# Changing a minibinder against a bacterial metalloproteinase inhibitor

The target is a tissue inhibitor of metalloproteinase from Chryseobacterium, possibly a single domain of it.

Target sequence: MKFTYIICFILFFGTYEYNYACDCNYEGGFLKMSLNSKLITVVKVKKFITFKDINDEQVPMSMEVEVIEVVKGKESRKTFIIWGDNGNLCRPYLSSFQLSQYYIMSLNAASDGSKNNYFHIKERPKDYYISACGCYWLTFNKDSKTVYGDISKNKKEMKLTELKNKIKKTAS

Starting binder sequence: NVEFFRRRARQLAQHLYHPHDGKHPEIREIYEFLEAEAAAGSSASSSGTEEERIQRYKRLYKELQRLQQ

Co-folded model of the target and the binder:
């Protein structure tokens, strides 16, 4: 009895410490991941907002995006904030996105960092986050109206209009 | 920290690997290296000083960004 409790206690503390870092598996392409997303939007990256200094590099923690088109869900704001990784979350580091670049992003509501310090302290539920545990974004070329990335099996490129139709069908 | 740069490189490698279904040899090689590093943790298979490992992960991340286009 007492020996079993000591073992569980030690494993629990050790597991808790190591579970702060996320090396998640790739759960699927953009169309598959879109099934459970709250918001799918075409965005333009406007600016990076919050930063953390990691080993002499300024790493962006959040970014403001301009809404170009809402494909799924409801969002009336012209801009909003997207939160990335803080070192412990299953989210991409926003360094992978470029200023003034266009993307279609599959997003979910952010958390309240003022109530749970596992998240960014300035993160709020009115904001969004992007996940890294699958394909949650595609690059968008505004001139050709074409998206690129892991859309689905054997499909790496598609017109935005076709992608929207496929998202609509899988949502029904 | 070394884990920050390793995870950043791994995340981009993973994102680029799957559109090619593992058939892009340069991306596959980087992705497979980073997966092996993740499995090994901070063991002896991760050669070099902490700074040397950070610079290696930064170089791999830069190469992935080049391959992204």
């Amino acid at each position: 009895m007492k020996f079993t409790y000591i073992i569980c206690f030690i494993l629990f503390f050790g597991t808790y410490e190591y579970n702060y870092a996320c090396d998640c598996n790739y759960e699927g392409g953009f169309l598959k991941m879109s099934l459970n997303s709250k918001l799918i939007t075409v965005v333009k990256v406007k600016k990076f907002i919050t930063f953390k200094d990691i080993n002499d590099e300024q790493v962006p923690m959040s970014m403001e995006v301009e809404v170009i088109e809402v494909v799924k869900g409801k969002e009336s704001r012209k801009t909003f904030i997207i939160w990335g990784d803080n070192g412990n979350l299953c989210r991409p580091y926003l360094s992978s996105f470029q200023l003034s670049q266009y993307y279609i992003m599959s997003l979910n509501a952010a958390s309240d960092g003022s109530k749970n310090n596992y998240f960014h302290i300035k993160e709020r539920p009115k904001d969004y986050y992007i996940s890294a545990c699958g394909c949650y974004w595609l690059t968008f070329n505004k001139d050709s109206k074409t998206v690129y990335g892991d859309i689905s099996k054997n499909k790496k490129e598609m017109k935005l209009t076709e992608l929207k139709n496929k998202i609509k069908k899988t949502a029904s | 920290n070394v884990e920050f740069f390793r995870r950043r490189a791994r995340q981009l490698a993973q994102h680029l690997y799957h559109p090619h279904d593992g058939k892009h040899p340069e991306i596959r090689e980087i992705y497979e290296f980073l997966e092996a590093e993740a499995a090994a943790g901070s063991s002896a298979s991760s050669s070099g000083t902490e700074e040397e490992r950070i610079q290696r992960y930064k170089r791999l991340y830069k190469e992935l960004q080049r391959l992204q286009q």

All structures and binding outcomes here are computed rather than measured.

1. Problem: R8, on the binder's first helix, forms a salt bridge with target E57 and rests against target Y93. Would R8I make predicted binding worse or better? Solution: Worse, so the starting binder remains the working design. The mutant cannot be placed reliably on the target. Isoleucine is nonpolar and branches close to the backbone, which may suit this partly polar, helical site poorly.

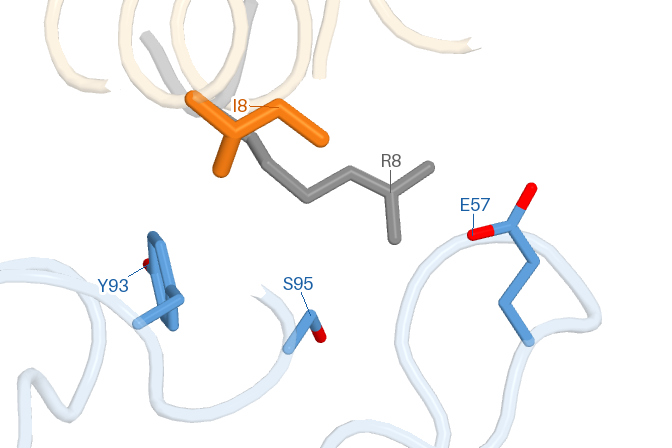
R8I beside target E57, Y93 and S95, with the old side chain gray, the new one orange and target residues blue. In every panel, a dashed line is a polar contact in that particular model; the description keeps to bonds found in a majority of the models.

2. Problem: N1, at the binder's tip, only grazes target I54 and N55. Is the N1V mutant predicted to bind better than the working design? Solution: No, they're on par, and N1 stays. Valine leans on target N55 and binder K58 gains a salt bridge to target E57, but binder R10 and H15 lose hydrogen bonds. The gains and losses may cancel.

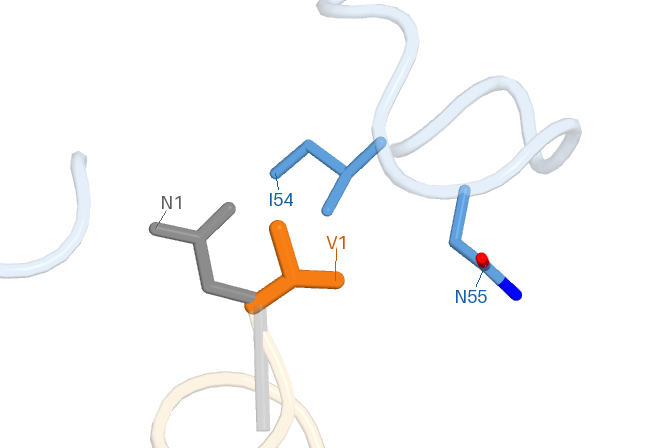
N1V beside target I54 and N55.

3. Problem: Q14, on the first helix, brushes target C24, N25, Y26 and A132. Is predicted binding better after Q14R, or not? Solution: Better, yes, and Q14R joins the working design. Arginine hydrogen-bonds to the target backbone at C24 and A132 and lies against Y26. Closer contact with these loops probably helps, though that need not mean the charge matters.

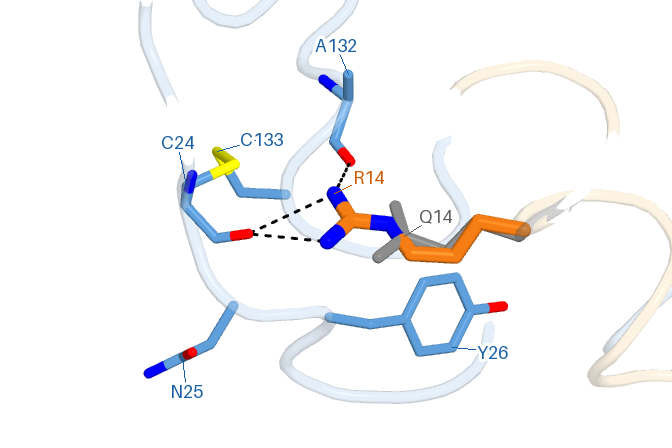
Q14R among target C24, N25, Y26, A132 and C133.

4. Problem: On the first helix, R7 touches target A21, pairs with D85 and bonds to the target backbone at C22, G87 and L89. Binder Q11 bonds to target D85, R91 and Y93, while binder H20 and E51 skim target K156 and N55, respectively. Would R7L+Q11N+H20W+E51H weaken or strengthen modelled binding? Solution: Weaken it greatly, and the mutant is dropped. No dependable binding arrangement emerges. Leucine cannot replace arginine's polar bonds, a plausible cause, but the changes cannot be judged separately.

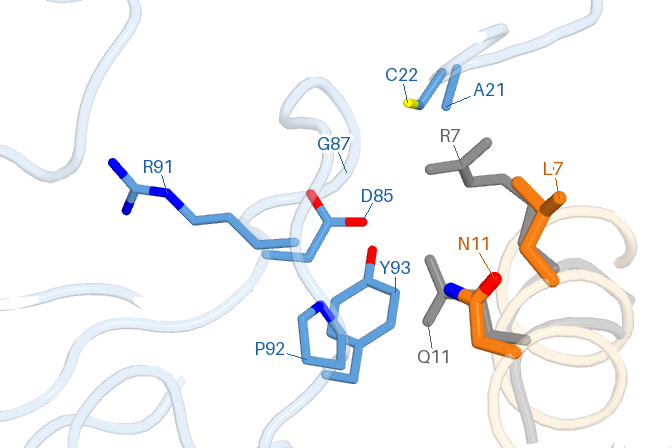
R7L+Q11N with target A21, C22, D85, G87, R91, P92 and Y93.

5. Problem: Q65, on the third helix, makes only glancing contact with target S95. Is the Q65K version expected to be the better binder? Solution: No, it's a poorer one, so Q65 stays. Lysine only just reaches target S95 and Q98. Elsewhere, contacts with target I54, A21 and G149 give way to others with P92 and K156, which does not clearly explain the decline.

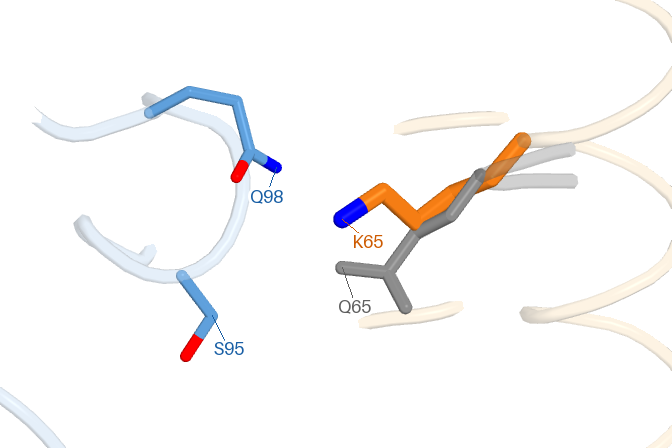
Q65K near target S95 and Q98.

6. Problem: P19, late in the first helix, sits against target G149 and D150. Does P19A improve computed binding, or not? Solution: It does, by a large margin, and the change is kept. Alanine retains the G149 contact, binder D21 settles against target K156, and binder Q69 bonds to target Q98. Proline lacks the backbone hydrogen that helices use for bonding, so replacing it probably lets the helix end sit more comfortably.

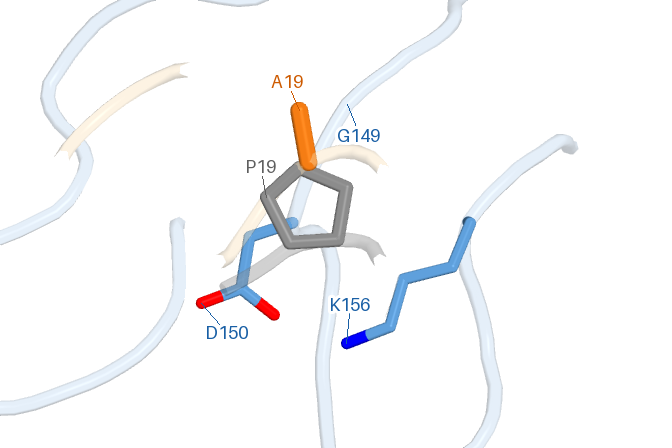
P19A beside target G149, D150 and K156.

7. Problem: A38, on the second helix, has no lasting contact with the target. Would A38H make predicted binding worse or better? Solution: Neither, and A38 stays. Histidine makes a hydrogen bond to target D23, while binder Q69 loses its bond to target Q98. A new hydrogen bond may be worth little when both partners could bond to water instead.

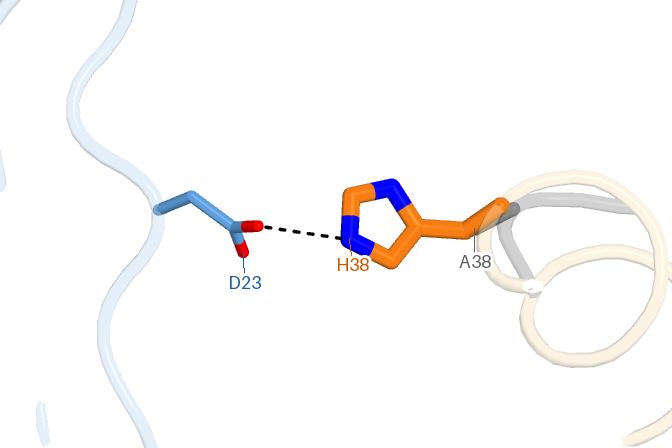
A38H beside target D23.

8. Problem: Binder R8 pairs with target E57 and lies against target Y93. Is the R8Q mutant predicted to beat the working design? Solution: No, they're level, and R8 stays. Glutamine gives up the salt bridge, keeps the Y93 contact and hydrogen-bonds to target S95. Set beside R8I, this suggests that a flexible, polar side chain matters more here than a positive charge.

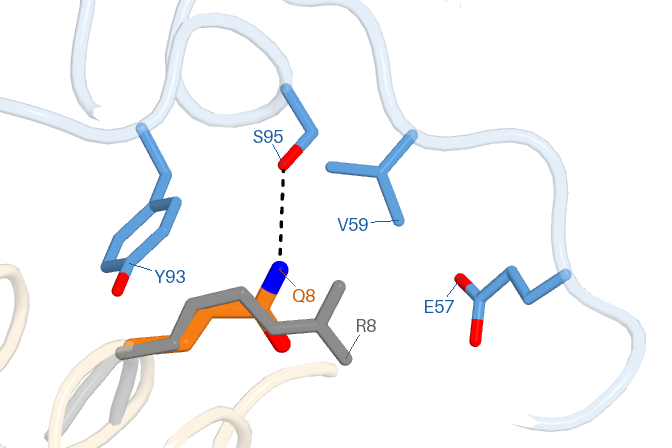
R8Q with target E57, V59, Y93 and S95.

9. Problem: Along the first helix, F4 nestles against target I54, V59 and Y93, and binder F5 against target I54 and N55. Binder R8 engages target E57 and Y93, and binder L12 grazes target S96. Is modelled binding better after F4W+F5Y+R8M+L12I, or not? Solution: It's far worse, and none of the changes is kept. Tryptophan loses target V59 and spreads onto K52, N86 and G87. Tyrosine bonds to target E57, methionine holds only Y93, and isoleucine still grazes S96. The larger rings may disturb a snug fit, though no single change can be blamed.

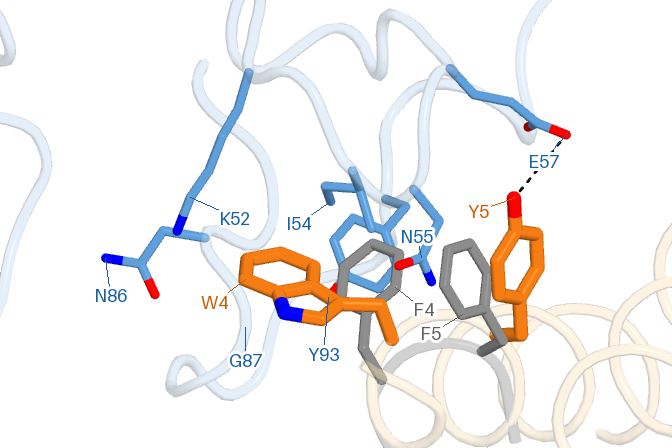
F4W+F5Y with target K52, I54, N55, E57, N86, G87 and Y93.

10. Problem: Binder R8 and third-helix K58 both pair with target E57, and K58 also bonds to the backbone of target N55. Binder Q11 bonds to the backbone of target R91, and binder H15 to target W137. Would R8V+Q11I+H15F+K58Q hurt or help predicted binding? Solution: Hurt it badly, so the working design stands. Valine touches target Y93, phenylalanine meets W137 and glutamine bonds to N55, but isoleucine hardly engages. The old side chains' salt bridges go, as do the bonds to R91 and W137. Losing so much polar chemistry at once is the likely cost.

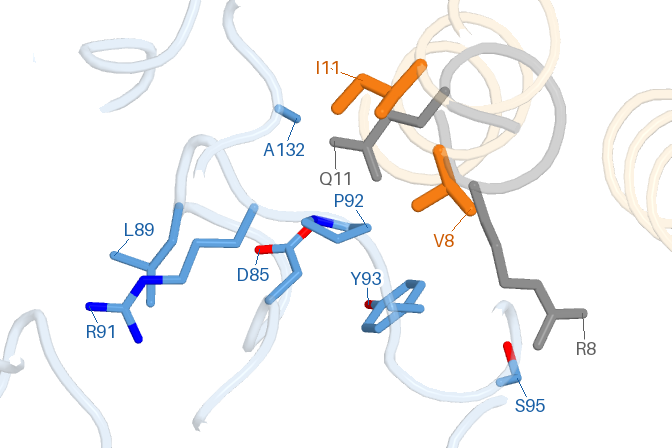
Q11I+R8V with target D85, L89, R91, P92, Y93, S95 and A132.

11. Problem: Binder R8 pairs with target E57, binder R14 holds target C24, Y26 and A132, and S42, in a binder loop, has no steady partner. Third-helix Y61 leans on target S95 and bonds to S96. Is R8Q+R14Q+S42G+Y61F expected to give a better binder? Solution: No, a comparable one, and it is set aside. Binder Q8 keeps target Y93, G42 stays clear and F61 keeps target S95. Binder Q14 now bonds to target C24 and rests on Y26, which may be why undoing Q14R costs so little here.

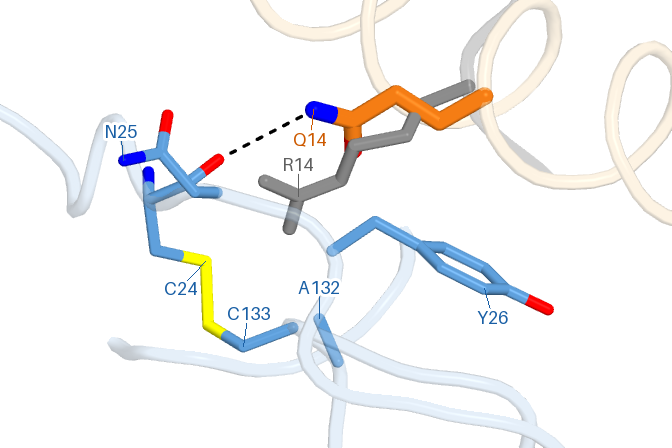
R14Q among target C24, N25, Y26, A132 and C133.

12. Problem: In the working design, N1 has no stable hold on the target. Is computed binding better after N1A, or not? Solution: Not better, about unchanged, and the mutant is not adopted. Alanine finds no partner either, as might be expected at a loose chain end.

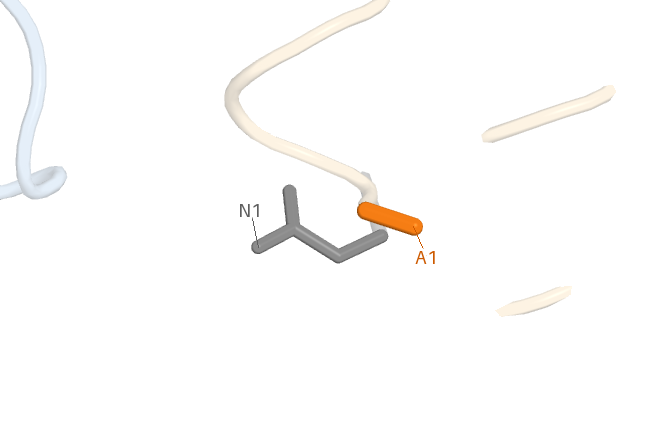
N1A, with no target residue close enough to draw.

13. Problem: Binder Q11 bonds to the backbone of target R91 and presses against target Y93. Would Q11E make modelled binding worse or better? Solution: Neither, so Q11 stays. Glutamate only brushes target P92, Y93 and A132. The glutamine's contacts seem dispensable, at least when its replacement is polar and similar in shape.

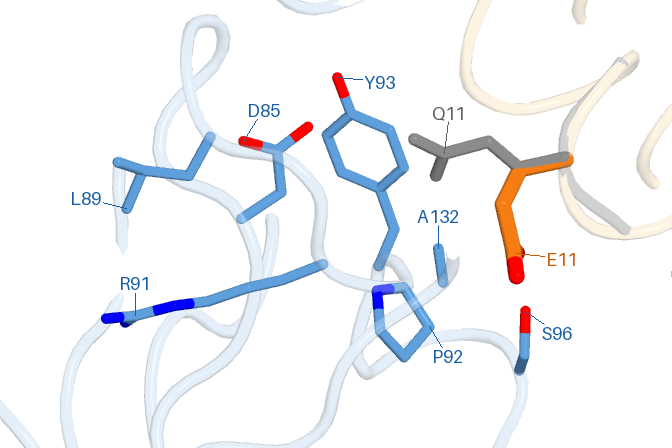
Q11E with target D85, L89, R91, P92, Y93, S96 and A132.

14. Problem: Binder R14 bonds to the target backbone at C24 and A132 and lies against Y26. Is the R14L version predicted to be the better binder? Solution: No, they're on par, and R14 stays. Leucine keeps only the Y26 contact, while binder R6 pairs with target D23 and binder R10 bonds to target C24. Covering Y26 may be this position's main job, or the neighboring arginines may compensate.

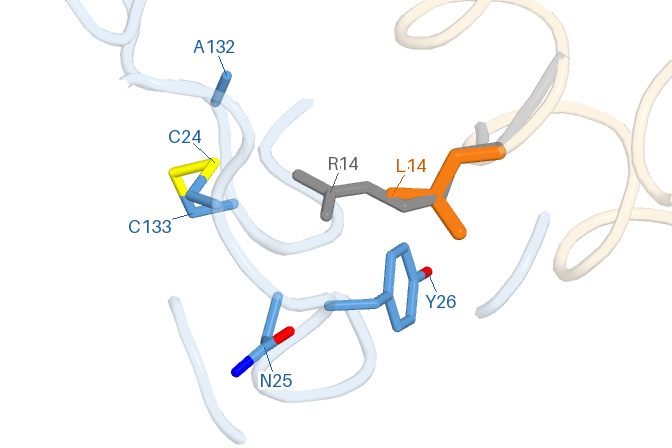
R14L among target C24, N25, Y26, A132 and C133.

15. Problem: Binder A19 rests on target G149. Does A19S improve predicted binding, or not? Solution: It leaves it much the same, and A19 stays. Serine makes the same contact, which fits the idea that the earlier gain comes from replacing proline with a small, ordinary residue.

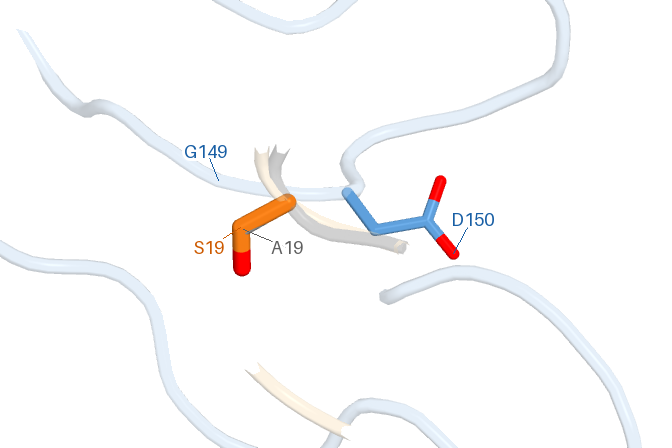
A19S beside target G149 and D150.

16. Problem: The binder's loop residues N1 and S45 and third-helix E50 lack steady target contacts, while its Y61 leans on target S95 and bonds to S96. Would N1A+S45A+E50A+Y61F make predicted binding worse or better? Solution: Better, and all four changes are kept. Phenylalanine holds S95 without bonding to S96, A1 grazes target I54, and the other new alanines stay clear. Binder R8, Q11 and K58 add contacts with target S95, A132 and E57, respectively, so the binder may seat more closely. N1A alone is neutral and the other changes are never isolated, so the credit goes to the set.

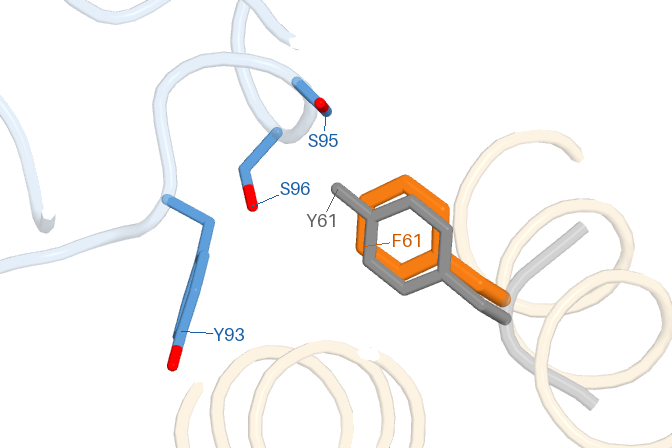
Y61F beside target Y93, S95 and S96.

The best design overall carries N1A+Q14R+P19A+S45A+E50A+Y61F and is predicted to bind far better than the starting binder.

Final sequence: AVEFFRRRARQLARHLYHAHDGKHPEIREIYEFLEAEAAAGSSAASSGTAEERIQRYKRLFKELQRLQQ

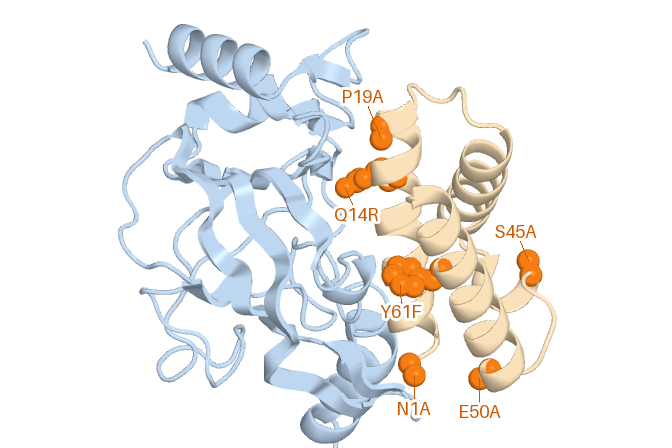
The final complex, with the target pale blue, the binder pale orange and side chains that differ from the start as orange spheres.

The predictions favor a binder whose first helix carries most of the interface. Its F4 and F5 cover the patch around target I54, its R7 and R10 pair with target D85 and D23, and its H15 and H18 rest on target W137 and Y26. The third helix adds support, with K58 at target N55 and E57 and an aromatic ring at position 61 against target S95.

The clearest predicted preference is for a small residue, alanine or serine, in place of proline at binder position 19. Position 14 favors a side chain that reaches target Y26, as arginine and leucine both do. Position 8 accepts arginine or glutamine, and position 11 glutamine or glutamate. The predictions argue against isoleucine at position 8 and, on the weaker evidence of combined changes, against enlarging the rings at 4 and 5 or removing several polar contacts at once from positions 7, 8, 11, 15 and 58.